# Side-chain swaps in a helical minibinder against Geothrix FliJ

## The starting design

The starting design was a 71-residue minibinder with two helices, modelled against the flagellar protein FliJ from Geothrix. All structures and outcomes here are computational predictions, untested by experiment.

Target sequence: MAARFHFRLEPVRKLREALEREAERALSRAIQAEREVRAYLESLETQRLAIFESRRLAVGQQLDLELWRAGERFLVVLERRQLEGYERLRQASAQVAAAREALTHAHRDHLMLVRLKERRALQHAREQQLREALEMDELAVLRHHRQSA

Starting binder sequence: MIEFFKEALKETIEQAEEIAKAFRKAYEKAKEEGASEETLEKILNIAAKIGKQFLSLIKILIKLIKEKEEK

Co-folded model of the target and the binder:
Amino acid sequence: MAARFHFRLEPVRKLREALEREAERALSRAIQAEREVRAYLESLETQRLAIFESRRLAVGQQLDLELWRAGERFLVVLERRQLEGYERLRQASAQVAAAREALTHAHRDHLMLVRLKERRALQHAREQQLREALEMDELAVLRHHRQSA
Amino acid sequence: MIEFFKEALKETIEQAEEIAKAFRKAYEKAKEEGASEETLEKILNIAAKIGKQFLSLIKILIKLIKEKEEK
């Protein structure tokens, strides 16, 4: 009769597996937040370049001074928005790094118990094989005694 | 982060209104001063290019806000 393998720490292993999955989701959310800030910054730079290109096309045309100054005010605001956006990007990138480190720790914690469970299962399987071999030897001895008798 | 994009959207709309007013004044002033039809057309072309860029930024901000709310 083969005894079933029981891993005493299975509830802990399942908890660590769940924590690793949560860390993966947190990393995914952090990466998406970083991508959103990058997309915004790219759009601001594109608009800034388009303004400069529009001014190059206007060279040699006498545009009203008031319109030129309005454009300058807009470029100043764009630069401020870019500076604020880069600070937000630094914060988002830091959160990605923190989430990645948390996932690394959660993965290692889970893997440690996965490895332990594997070792215990192999030990159990070896012990079962030895017990079965001894039972077969005992049956052979009993069969031999019965036949000589 | 959604509030960051909402505030940027509000400011971008205000800037678009300010720039549109400046273009209208520049066009009307040039017309009163007797600017050629070619000069007036160039003013409108520049205004259209800048307006297109405002619309592009507004569309991106709306998309980012909507993606945040649907997630």

The binder lay along two target helices and the loop joining them. At one end, its F4, F5, A8, L57 and L61 surrounded target Y40. Further along, binder Q15 and F54 met target F74, while A22, F23 and A26 covered target L67. Salt bridges lined the edges, linking binder E11 to target R80 and R81, E18 to R73, K25 to E66, K29 to D64, and K68 to E36.

Each round made two swaps in the working design, the best binder up to that point, and was judged against it.

## Around target Y40 and the nearby arginines

In round 1, F4I and A8L, when placed in the working design, shifted predicted binding unfavorably. Binder F4 had rested against target Y40 and R88, with A8 also against Y40. The variant could not be placed reliably, so its contacts were unknown. Isoleucine may have covered less surface than the ring, or leucine may have crowded the space alanine had filled.

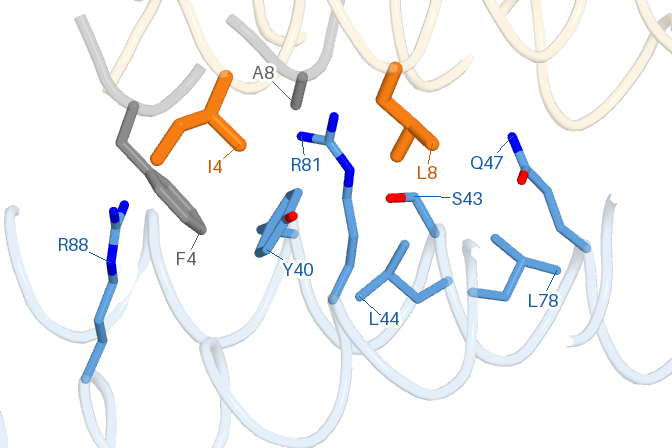
F4I and A8L near target Y40, R81 and R88, with old side chains in gray, new ones in orange and target residues in blue. The close-ups each come from a single predicted structure, whose polar contacts are dashed; only those that persist from model to model count as bonds in the text.

Round 2 combined A8D with I60S, and binding was expected to decrease. Binder A8 had touched target Y40, and I60 had only grazed target S43. No dependable pose emerged. Both swaps made nonpolar positions polar, and burying an aspartate beside the tyrosine ring could have been costly.

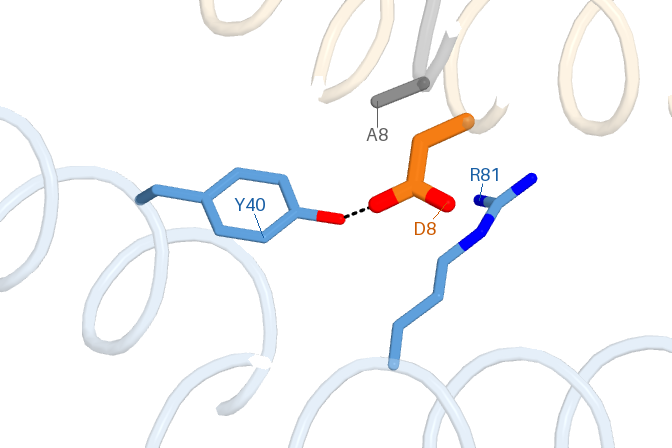
A8D beside target Y40 and R81.

When F4L and E11W were introduced in round 3, predicted binding declined, and the binder's position became uncertain. Tryptophan could not replace the salt bridges from binder E11 to target R80 and R81, while leucine removed the ring that had met target Y40 and R88. Either loss could have been responsible.

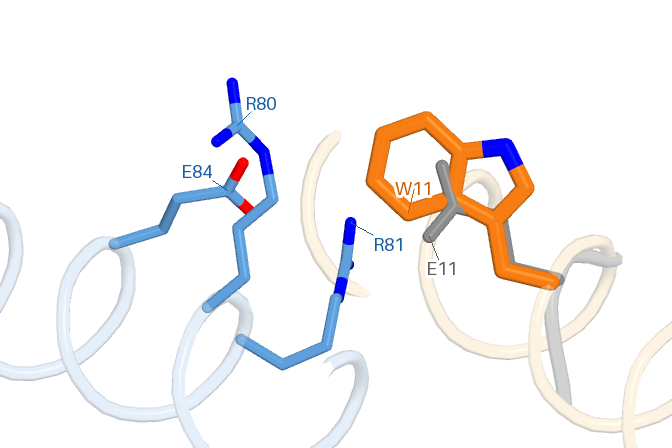
E11W with target R80, R81 and E84.

For E18A with L61K, in round 4, the computed verdict was weaker binding. The complex was too uncertain to inspect. Alanine gave up the salt bridge to target R73, and lysine brought a charge to a position that had made nonpolar contact with target Y40, so both were plausible liabilities.

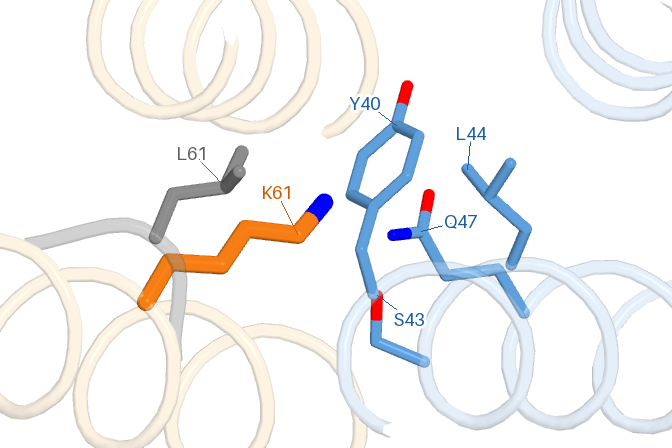
L61K near target Y40, S43, L44 and Q47.

## The nonpolar core and its flanks

In round 5, E7I and I19M left predicted binding about where it was. Binder position 7 had no consistent target contact before or after. Binder I19 had touched target A70, and the longer, flexible methionine reached G71 as well. Binder T39 also gained a hydrogen bond to target Q61. These additions brought no clear benefit, and neither swap was kept.

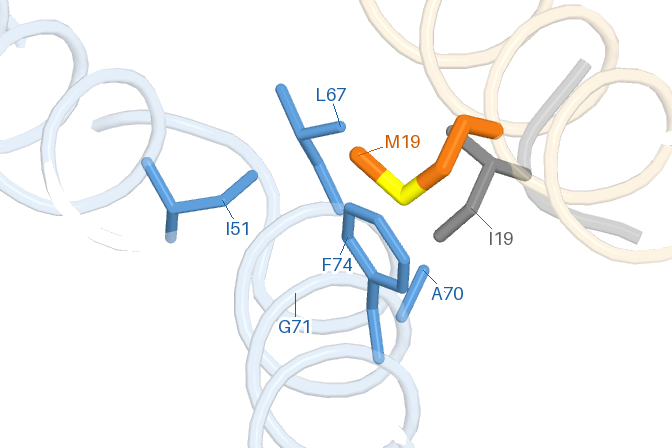
I19M among target I51, L67, A70, G71 and F74.

With A22G and L57F in round 6, binding was expected to stay roughly level. The phenylalanine retained leucine's contacts with target Y40 and L44 and added S43 and Q47. Elsewhere, binder M1 met target R88 and binder I43 met target L63. However, glycine only brushed target L67, and binder A26 lost contact with that residue. Gains and losses may have cancelled, and the starting design stayed in place.

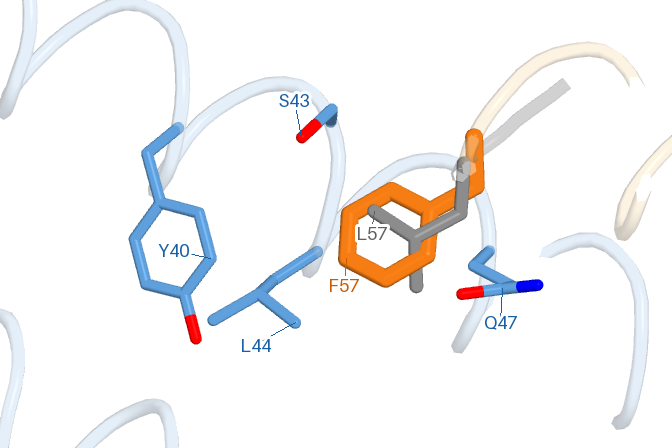
L57F with target Y40, S43, L44 and Q47.

Introducing A8R and K25R in round 7 lowered predicted binding and left no trustworthy pose. Arginine could in principle have preserved the salt bridge from binder K25 to target E66. A8R was the more drastic change, putting a long, positive side chain by target Y40 and R81, but it was not tested alone.

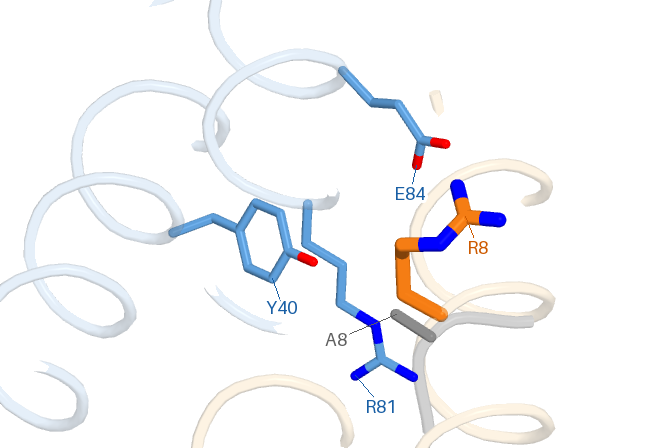
A8R near target Y40, R81 and E84.

The prediction for E11S with I46H, in round 8, was poorer binding, with the binder's placement unresolved. Serine lacked the charge and reach to bridge target R80 and R81. Histidine put a polar ring where isoleucine had lain against target A58, which may have suited that small nonpolar surface less well.

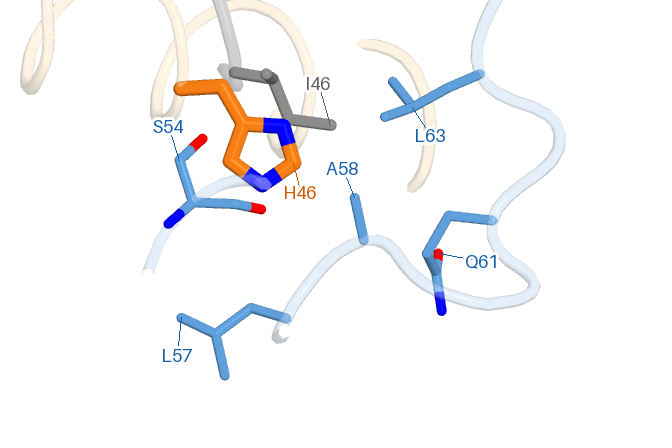
I46H near target S54, L57, A58, Q61 and L63.

In round 9, E11P and E18A moved predicted binding in an unfavorable direction, again without a reliable complex. Together they removed the acids that had paired with target R73, R80 and R81. Proline could also have distorted the binder's first helix, since it cannot donate a backbone hydrogen bond.

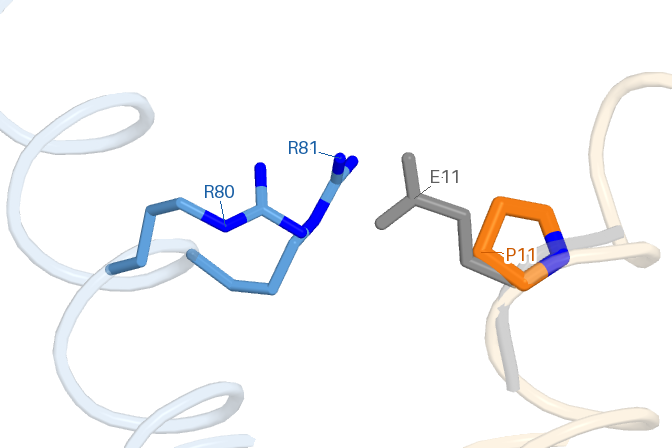
E11P near target R80 and R81, with the variant laid onto the earlier design's pose.

Once M1F and A8W were made in round 10, binding was expected to fall. Binder M1 had touched target V37 and A8 had touched Y40, but the new rings could not be located with confidence. Leucine, aspartate, arginine and tryptophan at position 8 had now all accompanied setbacks. This suggested a shortage of room there, although each had come with another swap.

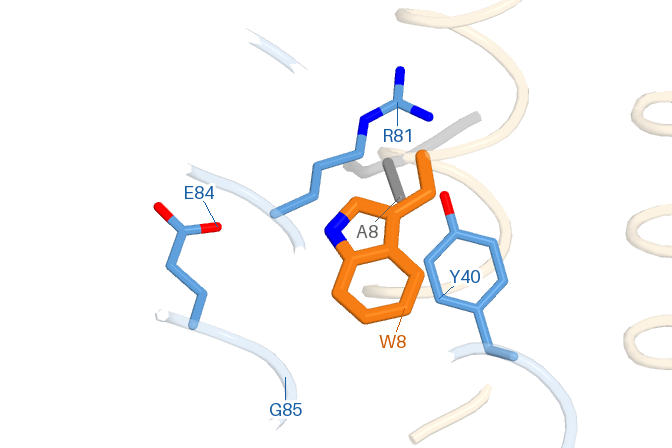
A8W with target Y40, R81, E84 and G85.

When K42A and K49E were introduced in round 11, modelled binding weakened and the pose became doubtful. The binder lysines had leaned on target Q61 and L57, respectively, without forming salt bridges. Shorter side chains may have lost that surface contact, and the binder's more negative charge may also have mattered.

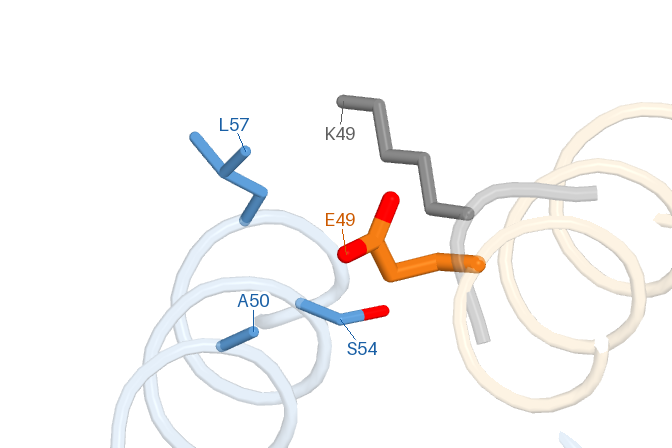
K49E beside target A50, S54 and L57.

## The two ends of the interface

Round 12 paired F5Y with I19M, and the computed verdict was improved binding. The tyrosine stayed against target Y40, though it lost phenylalanine's contact with E36. Methionine again spanned target A70 and G71, and binder M1 gained contact with target R88. The level outcome with I19M in round 5 hinted at a role for the tyrosine, but neither swap was isolated. Both entered the working design.

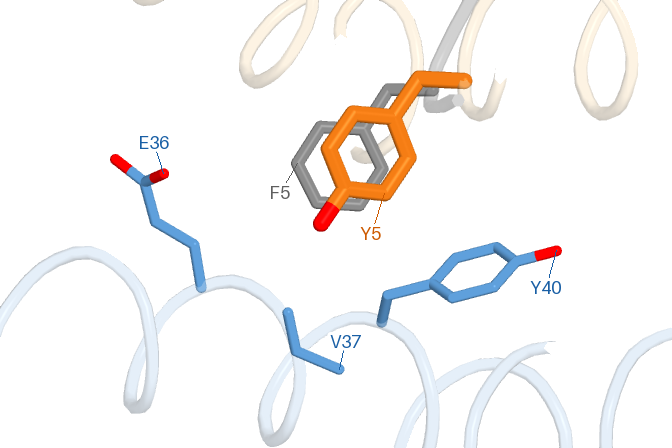
F5Y with target E36, V37 and Y40.

In round 13, I43Y and L64I shifted predicted binding favorably. Binder I43 had scarcely reached target L63, whereas the tyrosine lay against target L67 and hydrogen-bonded to the backbone of target Q62. A ring tipped with a hydroxyl plausibly suited this meeting of a nonpolar side chain and an exposed loop backbone. Binder I64 touched target E36, as leucine had. Contacts also appeared between binder A26 and target D64, and between binder L57 and target Y40. Both swaps were carried forward.

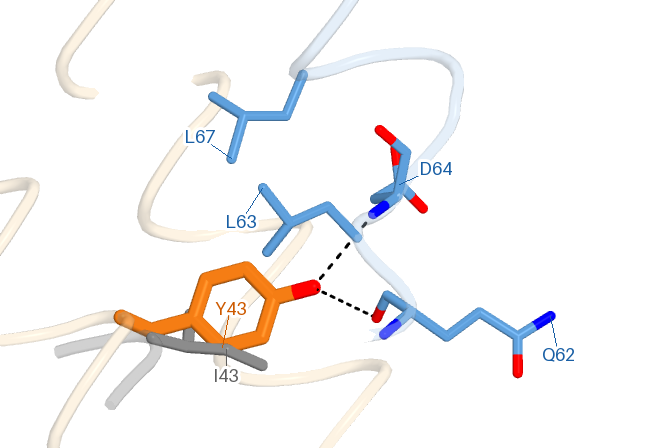
I43Y with target Q62, L63, D64 and L67.

## The second binder helix and positions facing target L67 and Y40

With A22G and I46L in round 14, binding was expected to drop below that of the working design. Glycine again all but lost target L67. Binder position 46, by now against target S54, kept that contact as leucine, but binder I50 lost target A50. A22G had been tolerated alongside L57F, so the looser fit could not be blamed on glycine alone.

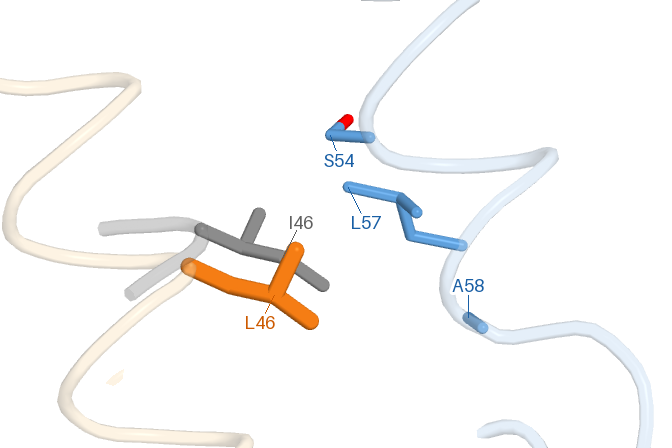
I46L near target S54, L57 and A58.

When Q53E and I64L were introduced in round 15, predicted binding declined sharply. Binder Q53 had touched target Q47. The glutamate kept that contact, added T46, and made a hydrogen bond to Q47 involving the backbone. Position 64, restored to leucine, still touched target E36. The contacts did not explain so large a loss, though a charge among neutral target residues may have carried a cost.

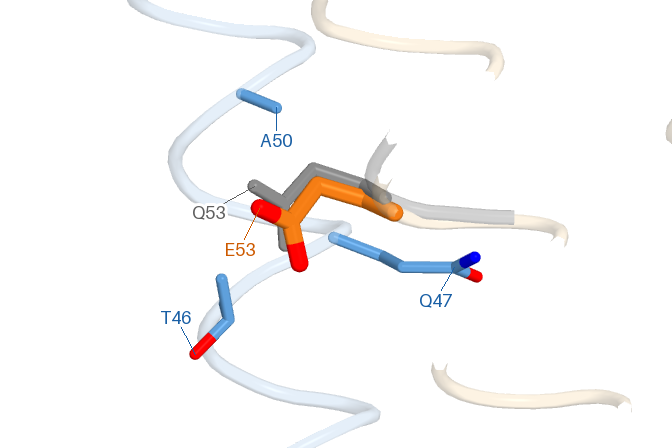
Q53E with target T46, Q47 and A50.

For Y5D with Q53S, in round 16, the modelled verdict was weaker binding. In the working design, binder Y5 lay against target Y40 and hydrogen-bonded to the backbone of target V37, whereas aspartate held no lasting contact. Serine touched target T46 and Q47 and hydrogen-bonded to the latter. The binder shifted, bringing its A16, M19 and F23 against target F74, L67 and S54, respectively. Meanwhile, binder A8 left target Y40, and binder A26 and K29 both lost target D64. Removing the tyrosine may have released an anchor.

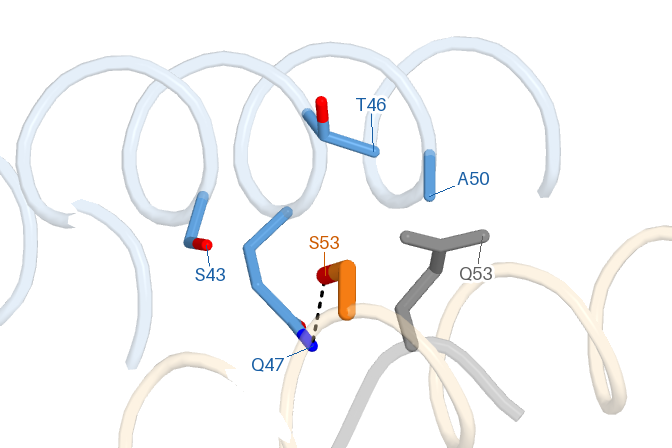
Q53S with target S43, T46, Q47 and A50.

In round 17, A8G and I60L, when placed in the working design, raised predicted binding. Binder A8 had rested on target Y40, while glycine only skimmed Y40 and R81. Nearby, binder F4 gained contact with target R81 and G85, including a backbone hydrogen bond with R81. Binder I60 had merely grazed target A39 and S43, but leucine settled against A39. Glycine may have allowed a closer approach, consistent with the setbacks involving larger residues there, although leucine could share the credit. Both swaps were kept.

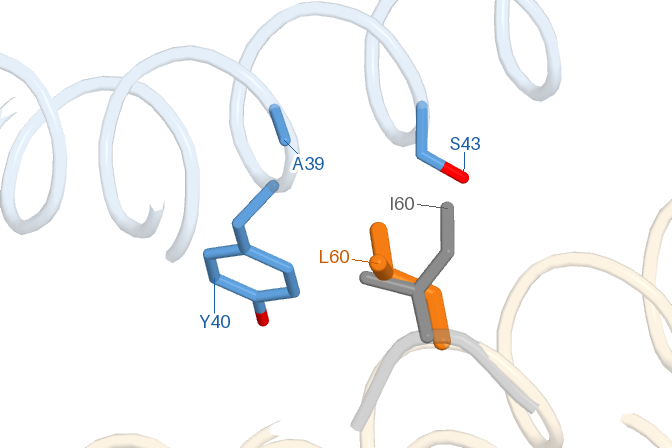
I60L with target A39, Y40 and S43.

With T39E and E67R in round 18, binding was expected to remain about level. Binder E67 had sat close to the like charge of target E36. Arginine turned this into a salt bridge and also touched target Q32. Binder T39 had hydrogen-bonded to target Q61, and glutamate stayed against that residue with a hydrogen bond involving the backbone. Binder I46 gained target A58, but binder Y43 lost target L67, perhaps offsetting the better charge pairing. Neither swap was adopted.

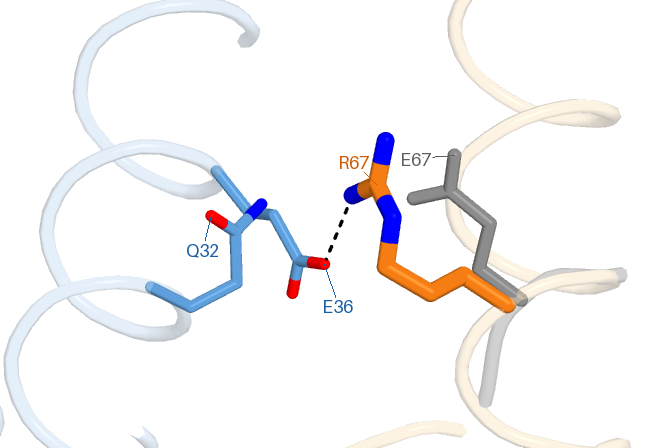
E67R with target Q32 and E36.

## The resulting design

The best design overall came from round 17 and carried F5Y, A8G, I19M, I43Y, I60L and L64I. It had a confidently modelled interface and was predicted to bind far better than the starting design.

Final binder sequence: MIEFYKEGLKETIEQAEEMAKAFRKAYEKAKEEGASEETLEKYLNIAAKIGKQFLSLIKLLIKIIKEKEEK

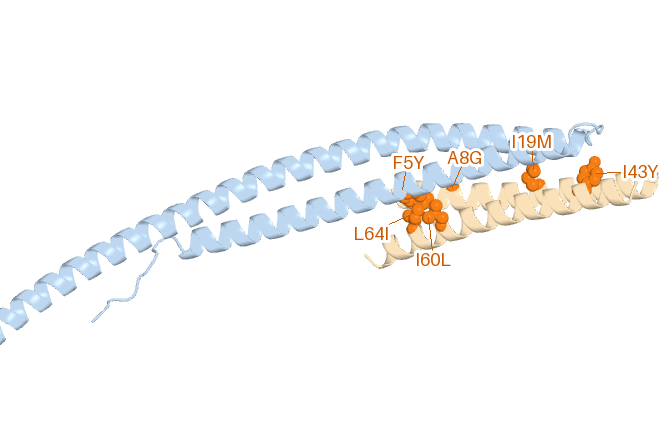
The whole final complex, with the target in pale blue, the binder in pale orange and side chains that differ from the start as orange spheres.

## What the target favors

Because swaps came in pairs, the preferences at single positions are inferences. The predictions favored enclosing target Y40 with aromatic residues at binder positions 4 and 5, leucines at 57 and 61, and a very small residue at 8. Tyrosine at 5 could also reach the backbone of target V37.

Along the core, the favored design placed binder M19 over target A70 and G71, and binder Q15 and F54 against target F74. Binder A22, F23, A26 and Y43 covered target L67. Nonpolar side chains at binder 46, 50 and 60 met target S54, A50 and A39, and binder I64 lay by target E36.

At the edges, the predictions favored keeping acids at binder 11 and 18 opposite target R80, R81 and R73. Lysines at binder 29 and 68 paired with target D64 and E36. Changes to avoid included bulk or charge at binder 8, loss of the rings at 4 and 5, removal of the acids at 11 and 18, lysine at 61, and glutamate at 49 or 53. Added contacts, even a new salt bridge, did not reliably improve predicted binding.